Scientist: The target is a bAvd-like domain-containing protein from Bacteria candidate phyla.

Target sequence: MNNLDDMPLYISMYKLLKYLYLLVRNFRKEYKYTLGQTILECAWDVLDEIISANTVPNNEKSAIILSASASFDRLKSRLRMAHELKLIAHKQYAHIISQNEEIGKMLSGWYAWAQKQKSV

Starting minibinder: DDDDDDDDDDDDDDEILELMENLLELMQLLIKAAEDLAREARRSGSGGSSRGDSRRSRTLEALWDFFLFQKKQFFDALRKRWAS

The two are predicted to dock like this:
């Protein structure tokens, strides 16, 4: 079981959020307040839910982690749209994909661990 | 004009970046507080001290409330900066 002193998921999401802010602030104005803001909102939702999962007993974490995964899926969809709209350059998007793969693996592993905490 | 682009990022974005740095520090405090609560629950089995647990629980709630406040401040700062 991963103890909470292992913060790579939170740190990875925080680094992603900071990087996304730096990208979104350069979006064309018509996208900053719409797609840009919703990108940042989804990223903060993931952080919210990571912290919230860390504040509850282990047998209650899986539902919150699943919600974090759903928020992360919405974030990934919005990032794909931003790339398709050419708001995110190809090299920037490749960097984001690499970070998303690491975060996704950590969320999946955490969720699988948390599901076992329910049945114990 | 030529100032309709956001070329002045360094000056005003310090506030937003500072809010993000506060978030990282707050995350470390929140996770530490949650670990302490979880460790004490395991060690005592289920006989957690109500006084000690209450103080740690209030600390965790205060940190959580401050995290939500920082999130609101982050979006308020974005809206203020990017509103036209």
């Amino acid at each position: 079981m991963n103890n909470l002193d292992d913060m790579p998921l939170y740190i990875s999401m925080y680094k992603l959020l900071k990087y996304l802010y730096l990208l979104v602030r350069n979006f064309r104005k018509e996208y900053k307040y719409t797609l840009g803001q919703t990108i940042l909102e989804c990223a903060w939702d993931v952080l919210d839910e990571i912290i919230s999962a860390n504040t509850v007993p282990n047998n209650e974490k899986s539902a919150i982690i699943l919600s974090a995964s759903a928020s992360f899926d919405r974030l990934k969809s919005r990032l794909r749209m931003a790339h398709e709209l050419k708001l995110i350059a190809h090299k920037q998007y490749a960097h984001i994909i690499s970070q998303n793969e690491e975060i996704g693996k950590m969320l999946s592993g955490w969720y699988a661990w948390a599901q076992k905490q329910k049945s114990v | 004009d030529d100032d309709d682009d956001d070329d002045d990022d360094d000056d005003d974005d310090d506030e937003i970046l500072e809010l993000m740095e506060n978030l990282l520090e707050l995350m470390q405090l929140l996770i530490k507080a949650a670990e302490d609560l979880a460790r004490e629950a395991r060690r005592s089995g289920s006989g957690g001290s109500s006084r000690g647990d209450s103080r740690r629980s209030r600390t965790l709630e205060a940190l959580w409330d401050f995290f939500l406040f920082q999130k609101k401040q982050f979006f308020d700062a974005l809206r203020k900066r990017w509103a036209s």

Colleague: All the structures and outcomes here are computed predictions, untested by experiment.

Scientist: What does p.Glu35Asn + p.Trp82Gln do to the binder?

Colleague: Predicted binding is reduced. In the parent, Glu35 touches target Leu4, while Trp82 lies against target Tyr21, Val24, Arg25, Lys32 and Tyr33. The variant cannot be placed reliably. Losing the large indole ring is a plausible cause, but the two changes aren't separated.

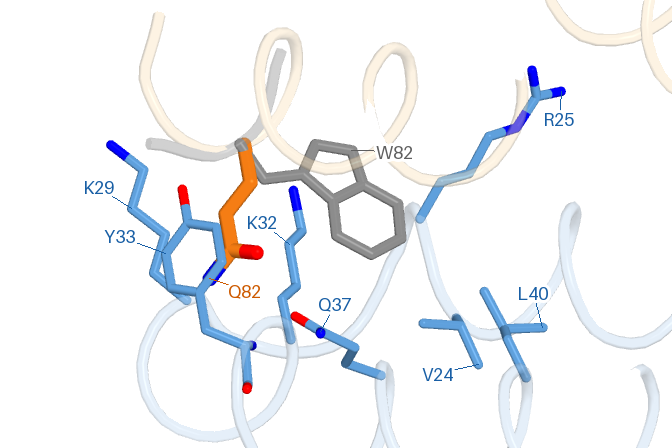
p.Trp82Gln overlaid on the parent's pose near target Val24, Lys32 and Tyr33, with the old side chain gray, the new orange and target residues blue. In every panel, a dashed line is a polar contact in that particular model; the description keeps to bonds found in a majority of the models.

Scientist: What about p.Met27Ala?

Colleague: It is predicted to be harmless, and the parent stays. Alanine still touches target Tyr10 and Ile51, so methionine's extra length seems dispensable.

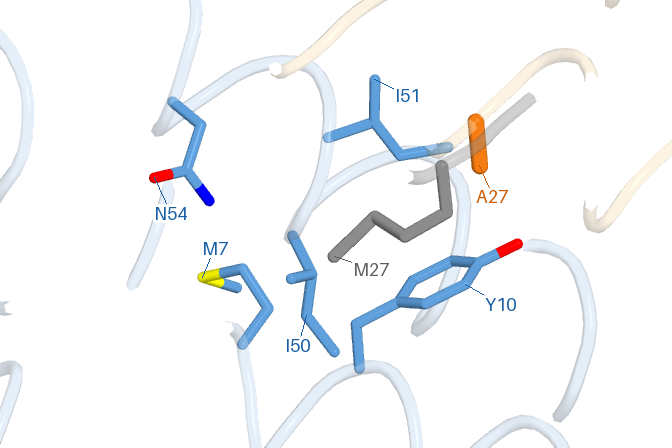
p.Met27Ala beside target Tyr10 and Ile51.

Scientist: And p.Met27Ala + p.Ala41Arg + p.Phe75Trp?

Colleague: This is expected to be a much stronger binder and becomes the parent. Trp75 meets the same target residues as phenylalanine, Gln37, Leu40, Glu41 and Trp44, but its larger ring may cover them better. It is the likeliest contributor, though not isolated: Ala27 alone is neutral, and binder position 41 makes no consistent contact before or after.

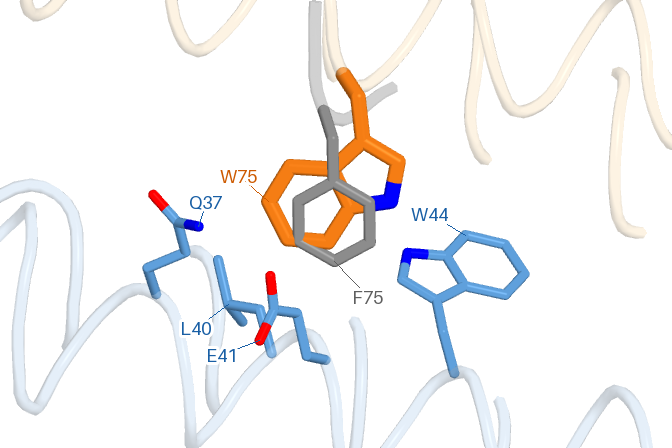
p.Phe75Trp among target Gln37, Leu40, Glu41 and Trp44.

Scientist: How does p.Phe67Tyr fare?

Colleague: Predicted binding is improved, and the change is carried forward. The ring keeps its contact with target Ile51 and now also reaches and hydrogen-bonds to target Asp48. Tyrosine's hydroxyl probably suits this spot, where a carboxylate borders a hydrophobic surface.

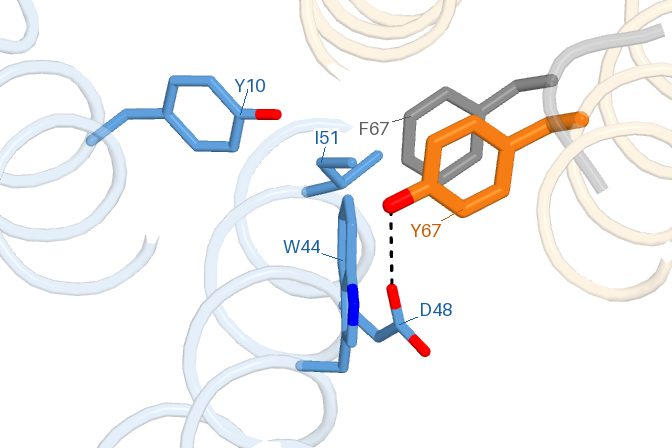
p.Phe67Tyr beside target Asp48 and Ile51.

Scientist: What comes of p.Lys32Leu + p.Ala34Leu?

Colleague: That design scores far below the parent. Leu32 gains a contact with target Met7, and Leu34 touches target Asn54 as well as Thr55. Further along the first helix, however, binder Met20 and Glu21 lose hydrogen bonds to target Tyr14. The new contacts may come at the price of shifting that helix.

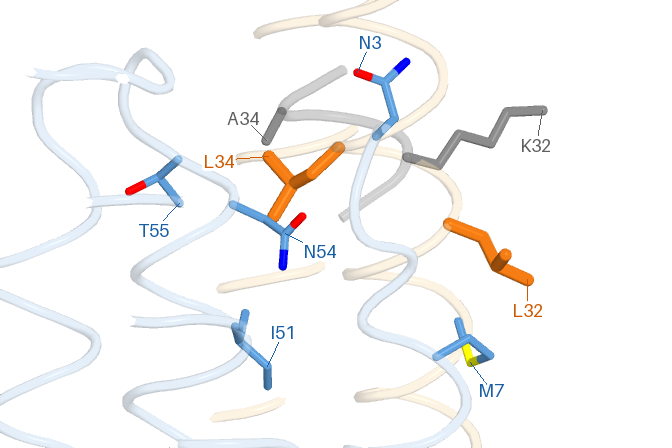
p.Lys32Leu + p.Ala34Leu near target Met7, Asn54 and Thr55.

Scientist: And p.Lys32Tyr + p.Ala34Lys, at the same positions?

Colleague: It is a poorer predicted binder. Tyr32, like the lysine it replaces, has no lasting contact. Lys34 hydrogen-bonds to the backbone of target Thr55 and reaches Val56, gains that don't explain the decline.

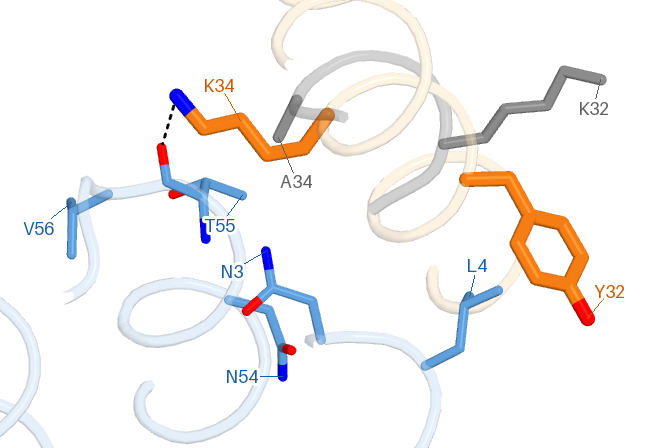
p.Lys32Tyr + p.Ala34Lys near target Thr55 and Val56.

Scientist: What happens with p.Ile16Val + p.Ile31Leu + p.Ala34Ser?

Colleague: The combination is predicted to be harmful. Val16 still touches target Tyr21, Leu31 adds target Met7, and both Leu31 and Ser34 hydrogen-bond to target Asn54. Binder Trp82 loses a backbone hydrogen bond to target Lys29, but no single change can be blamed.

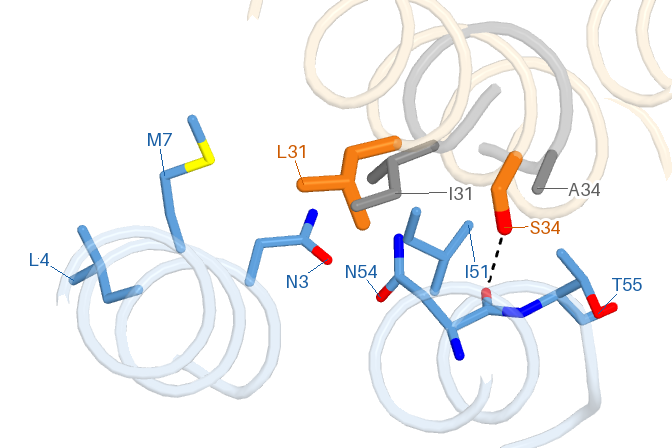
p.Ile31Leu + p.Ala34Ser near target Met7, Asn54 and Thr55.

Scientist: How about p.Leu24Met + p.Glu35Asp?

Colleague: Predicted binding is essentially unchanged, so neither is kept. Methionine rests against target Tyr10 and Tyr14 as leucine does, suggesting either hydrophobic chain serves. Asp35 exchanges a marginal contact with target Asn3 for a contact with Asn2.

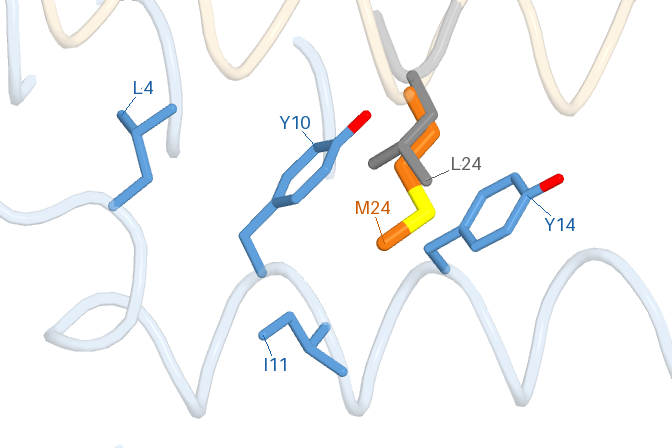
p.Leu24Met beside target Tyr10 and Tyr14.

Scientist: And p.Lys71Tyr + p.Arg79Met?

Colleague: This is expected to be a far weaker binder, with no dependable bound arrangement. The parent's Lys71 lies against target Trp44 and forms a salt bridge with Asp48, whereas its Arg79 only grazes target Tyr33 and Gln37. Tyrosine cannot supply lysine's positive charge, making position 71 the likelier cause.

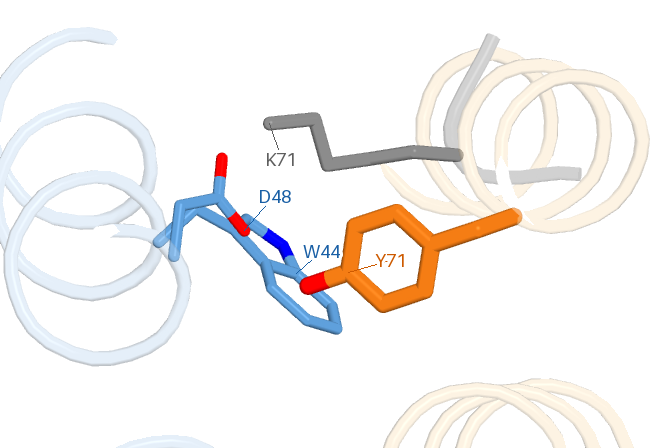
p.Lys71Tyr overlaid on the parent's pose, with target Trp44 and Asp48.

Scientist: What does p.Phe74Val do?

Colleague: Predicted binding is sharply reduced. Valine still touches target Trp44, but a small branched side chain probably cannot match an aromatic ring's broad contact, and it favors helices less. Binder Met20 also loses contact with target Tyr14.

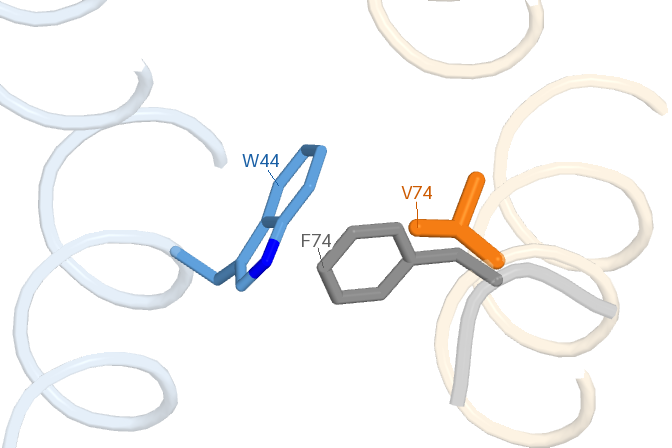
p.Phe74Val beside target Trp44.

Scientist: What about p.Leu30Ile + p.Trp75Tyr?

Colleague: It scores below the parent. Ile30 preserves the contact with target Ile51. Tyr75 keeps target Glu41 and Trp44 but no longer reaches Gln37 or Leu40, suggesting that it fits this patch less well than tryptophan.

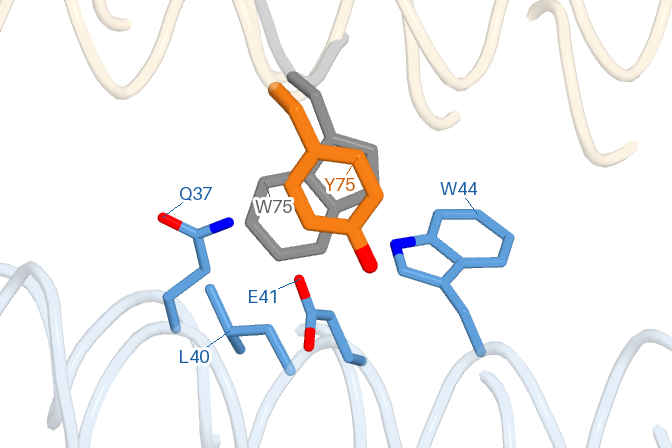
p.Trp75Tyr with target Gln37, Leu40, Glu41 and Trp44.

Scientist: And p.Leu30Ile + p.Arg79Phe?

Colleague: This is a better predicted binder and the new parent. Ile30 again meets target Ile51, while Phe79 settles against target Gln37, which arginine only brushes. That added surface may explain the gain, though neither change is tried alone. The result also points toward Tyr75 as the previous design's problem.

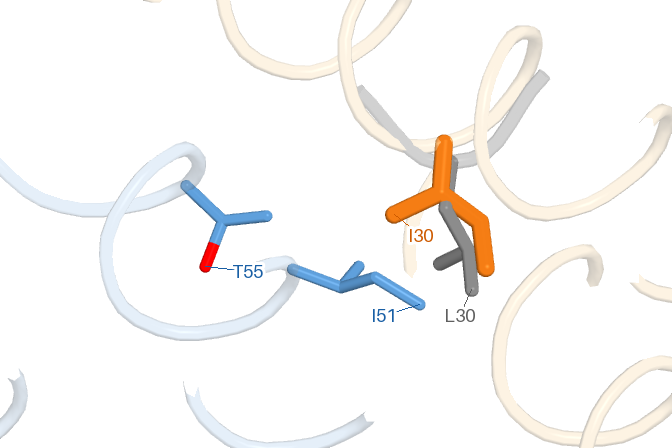
p.Leu30Ile near target Ile51 and Thr55.

Scientist: How does p.Leu23Met + p.Phe74Val + p.Ala83Thr compare?

Colleague: It is expected to be a weaker binder. Met23 and Val74 both stay on target Trp44, and Thr83 adds packing against target Tyr33. Binder Met20 loses target Tyr14, and binder Phe79 loses target Gln37. Val74 is the natural suspect, given its effect alone.

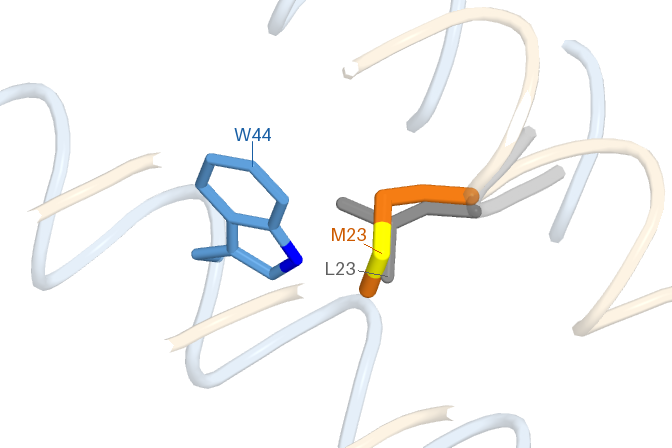
p.Leu23Met beside target Trp44.

Scientist: What follows from p.Glu25Asn + p.Phe66Asp?

Colleague: The design scores level with the parent, which is retained. Neither position consistently touches the target, before or after, which probably explains the tolerance. Binder Glu21 loses its salt bridge to target Lys18 at no evident cost.

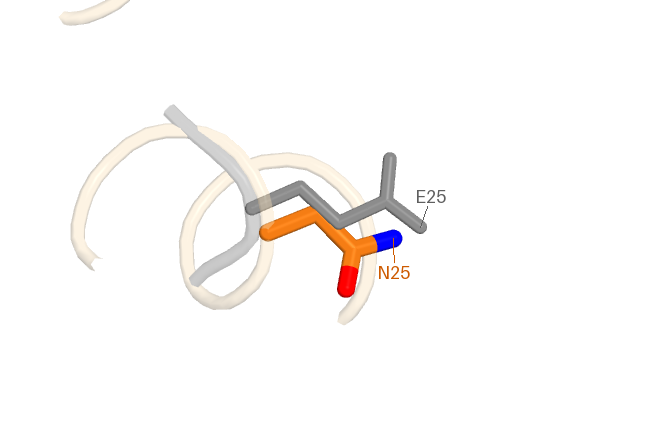
p.Glu25Asn, with no target residue close enough to draw.

Scientist: And p.Asp12Leu + p.Ala83Leu?

Colleague: The pair is predicted to be harmless but isn't adopted. Binder position 12, in a loop, has no stable contact either way. Leu83 gives up alanine's backbone hydrogen bond to target Tyr33, while binder Arg81 gains a hydrogen bond to the backbone of target Arg25, perhaps compensating.

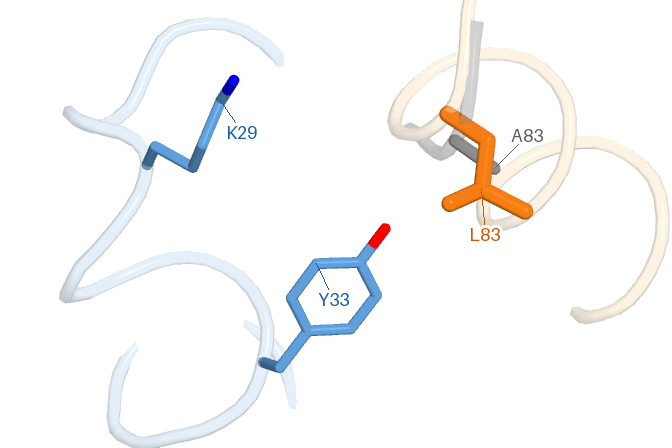
p.Ala83Leu near target Lys29 and Tyr33.

Scientist: What about p.Trp82Val?

Colleague: It is a much poorer predicted binder. Valine keeps target Lys32 and Tyr33 but loses Val24 and Gln37, and new contacts elsewhere don't make up for it. This end of the second helix seems to need a side chain large enough to span the patch.

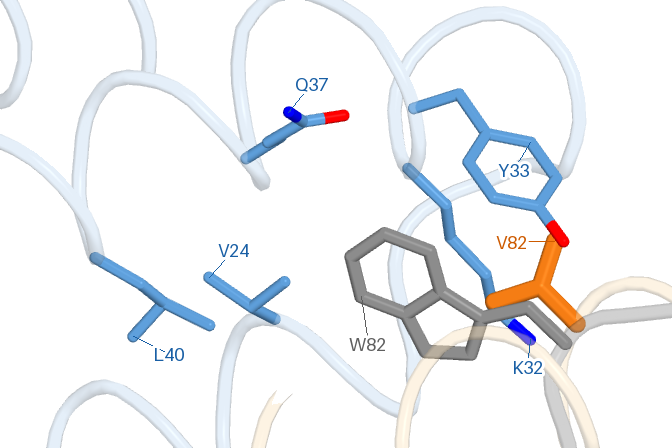
p.Trp82Val among target Val24, Lys32, Tyr33 and Gln37.

Scientist: How does p.Met20Pro + p.Gln28Met + p.Ile30Leu do?

Colleague: Predicted binding is greatly reduced, and no trustworthy complex emerges. The parent's Met20 nestles among target Tyr14, Leu17, Lys18 and Tyr21. Proline lacks both that reach and the backbone NH a helix needs, so it is the probable cause. By comparison, Gln28 only skims target Ile11, and Leu30 restores an earlier residue.

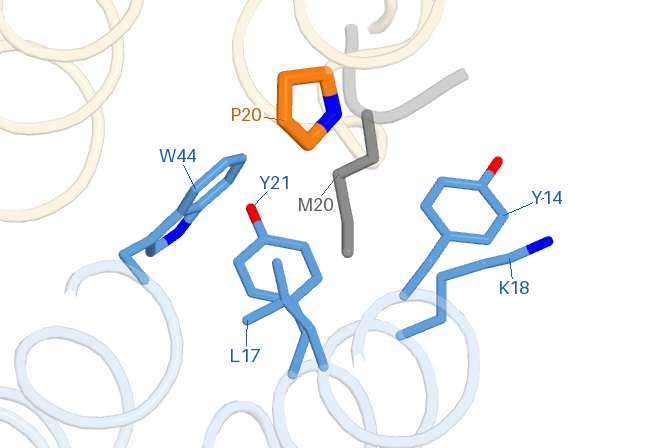
p.Met20Pro with target Tyr14, Leu17, Lys18 and Tyr21.

Scientist: And p.Lys71Thr + p.Phe74Leu?

Colleague: Together they are predicted to be very harmful. Thr71 loses the salt bridge to target Asp48 and the contact with Trp44. Leu74 still touches that tryptophan, but without an aromatic ring. Either change could be responsible, and both echo earlier losses at these positions.

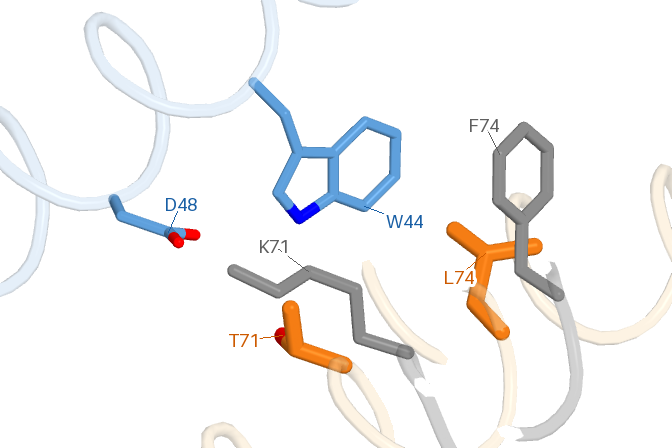
p.Lys71Thr + p.Phe74Leu beside target Trp44 and Asp48.

Scientist: Where does that leave the binder?

Colleague: The best design carries p.Met27Ala + p.Leu30Ile + p.Ala41Arg + p.Phe67Tyr + p.Phe75Trp + p.Arg79Phe. It scores far above the start, with a confidently modelled interface.

Final sequence: DDDDDDDDDDDDDDEILELMENLLELAQLIIKAAEDLARERRRSGSGGSSRGDSRRSRTLEALWDFYLFQKKQFWDALFKRWAS

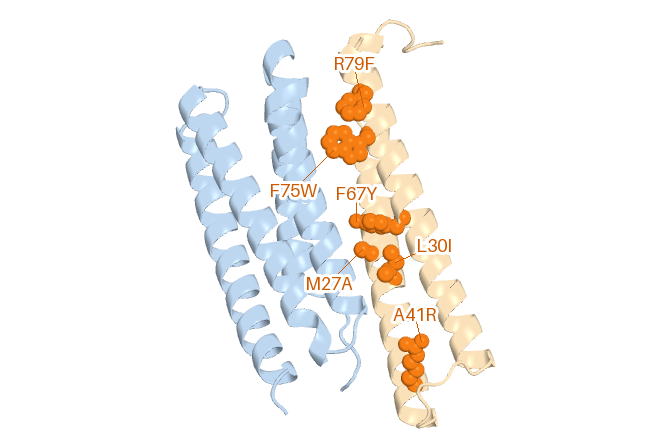
The final complex, with the target pale blue, the binder pale orange and side chains that differ from the start as orange spheres.

Scientist: What does this target want from a binder?

Colleague: The predictions favor large aromatics along the binder's second helix: Phe74 against target Trp44, Trp75 across target Gln37, Leu40, Glu41 and Trp44, Trp82 over target Val24, Lys32 and Tyr33, and possibly Phe79 on target Gln37. The target's Asp48 is best served by a hydrogen-bond donor and a positive charge, here binder Tyr67 and Lys71.

On the first helix, they favor hydrophobic side chains: Met20 between target Tyr14 and Tyr21, leucine or methionine at 24, and Ala27 and Ile30 against target Ile51. Binder positions 12, 25 and 66 appear tolerant.

They argue against shrinking binder Phe74 or Trp82 and, from combined changes, against replacing Lys71, putting proline at 20 or enlarging Ala34. Extra contacts around position 34 bring no predicted gain in any design tried.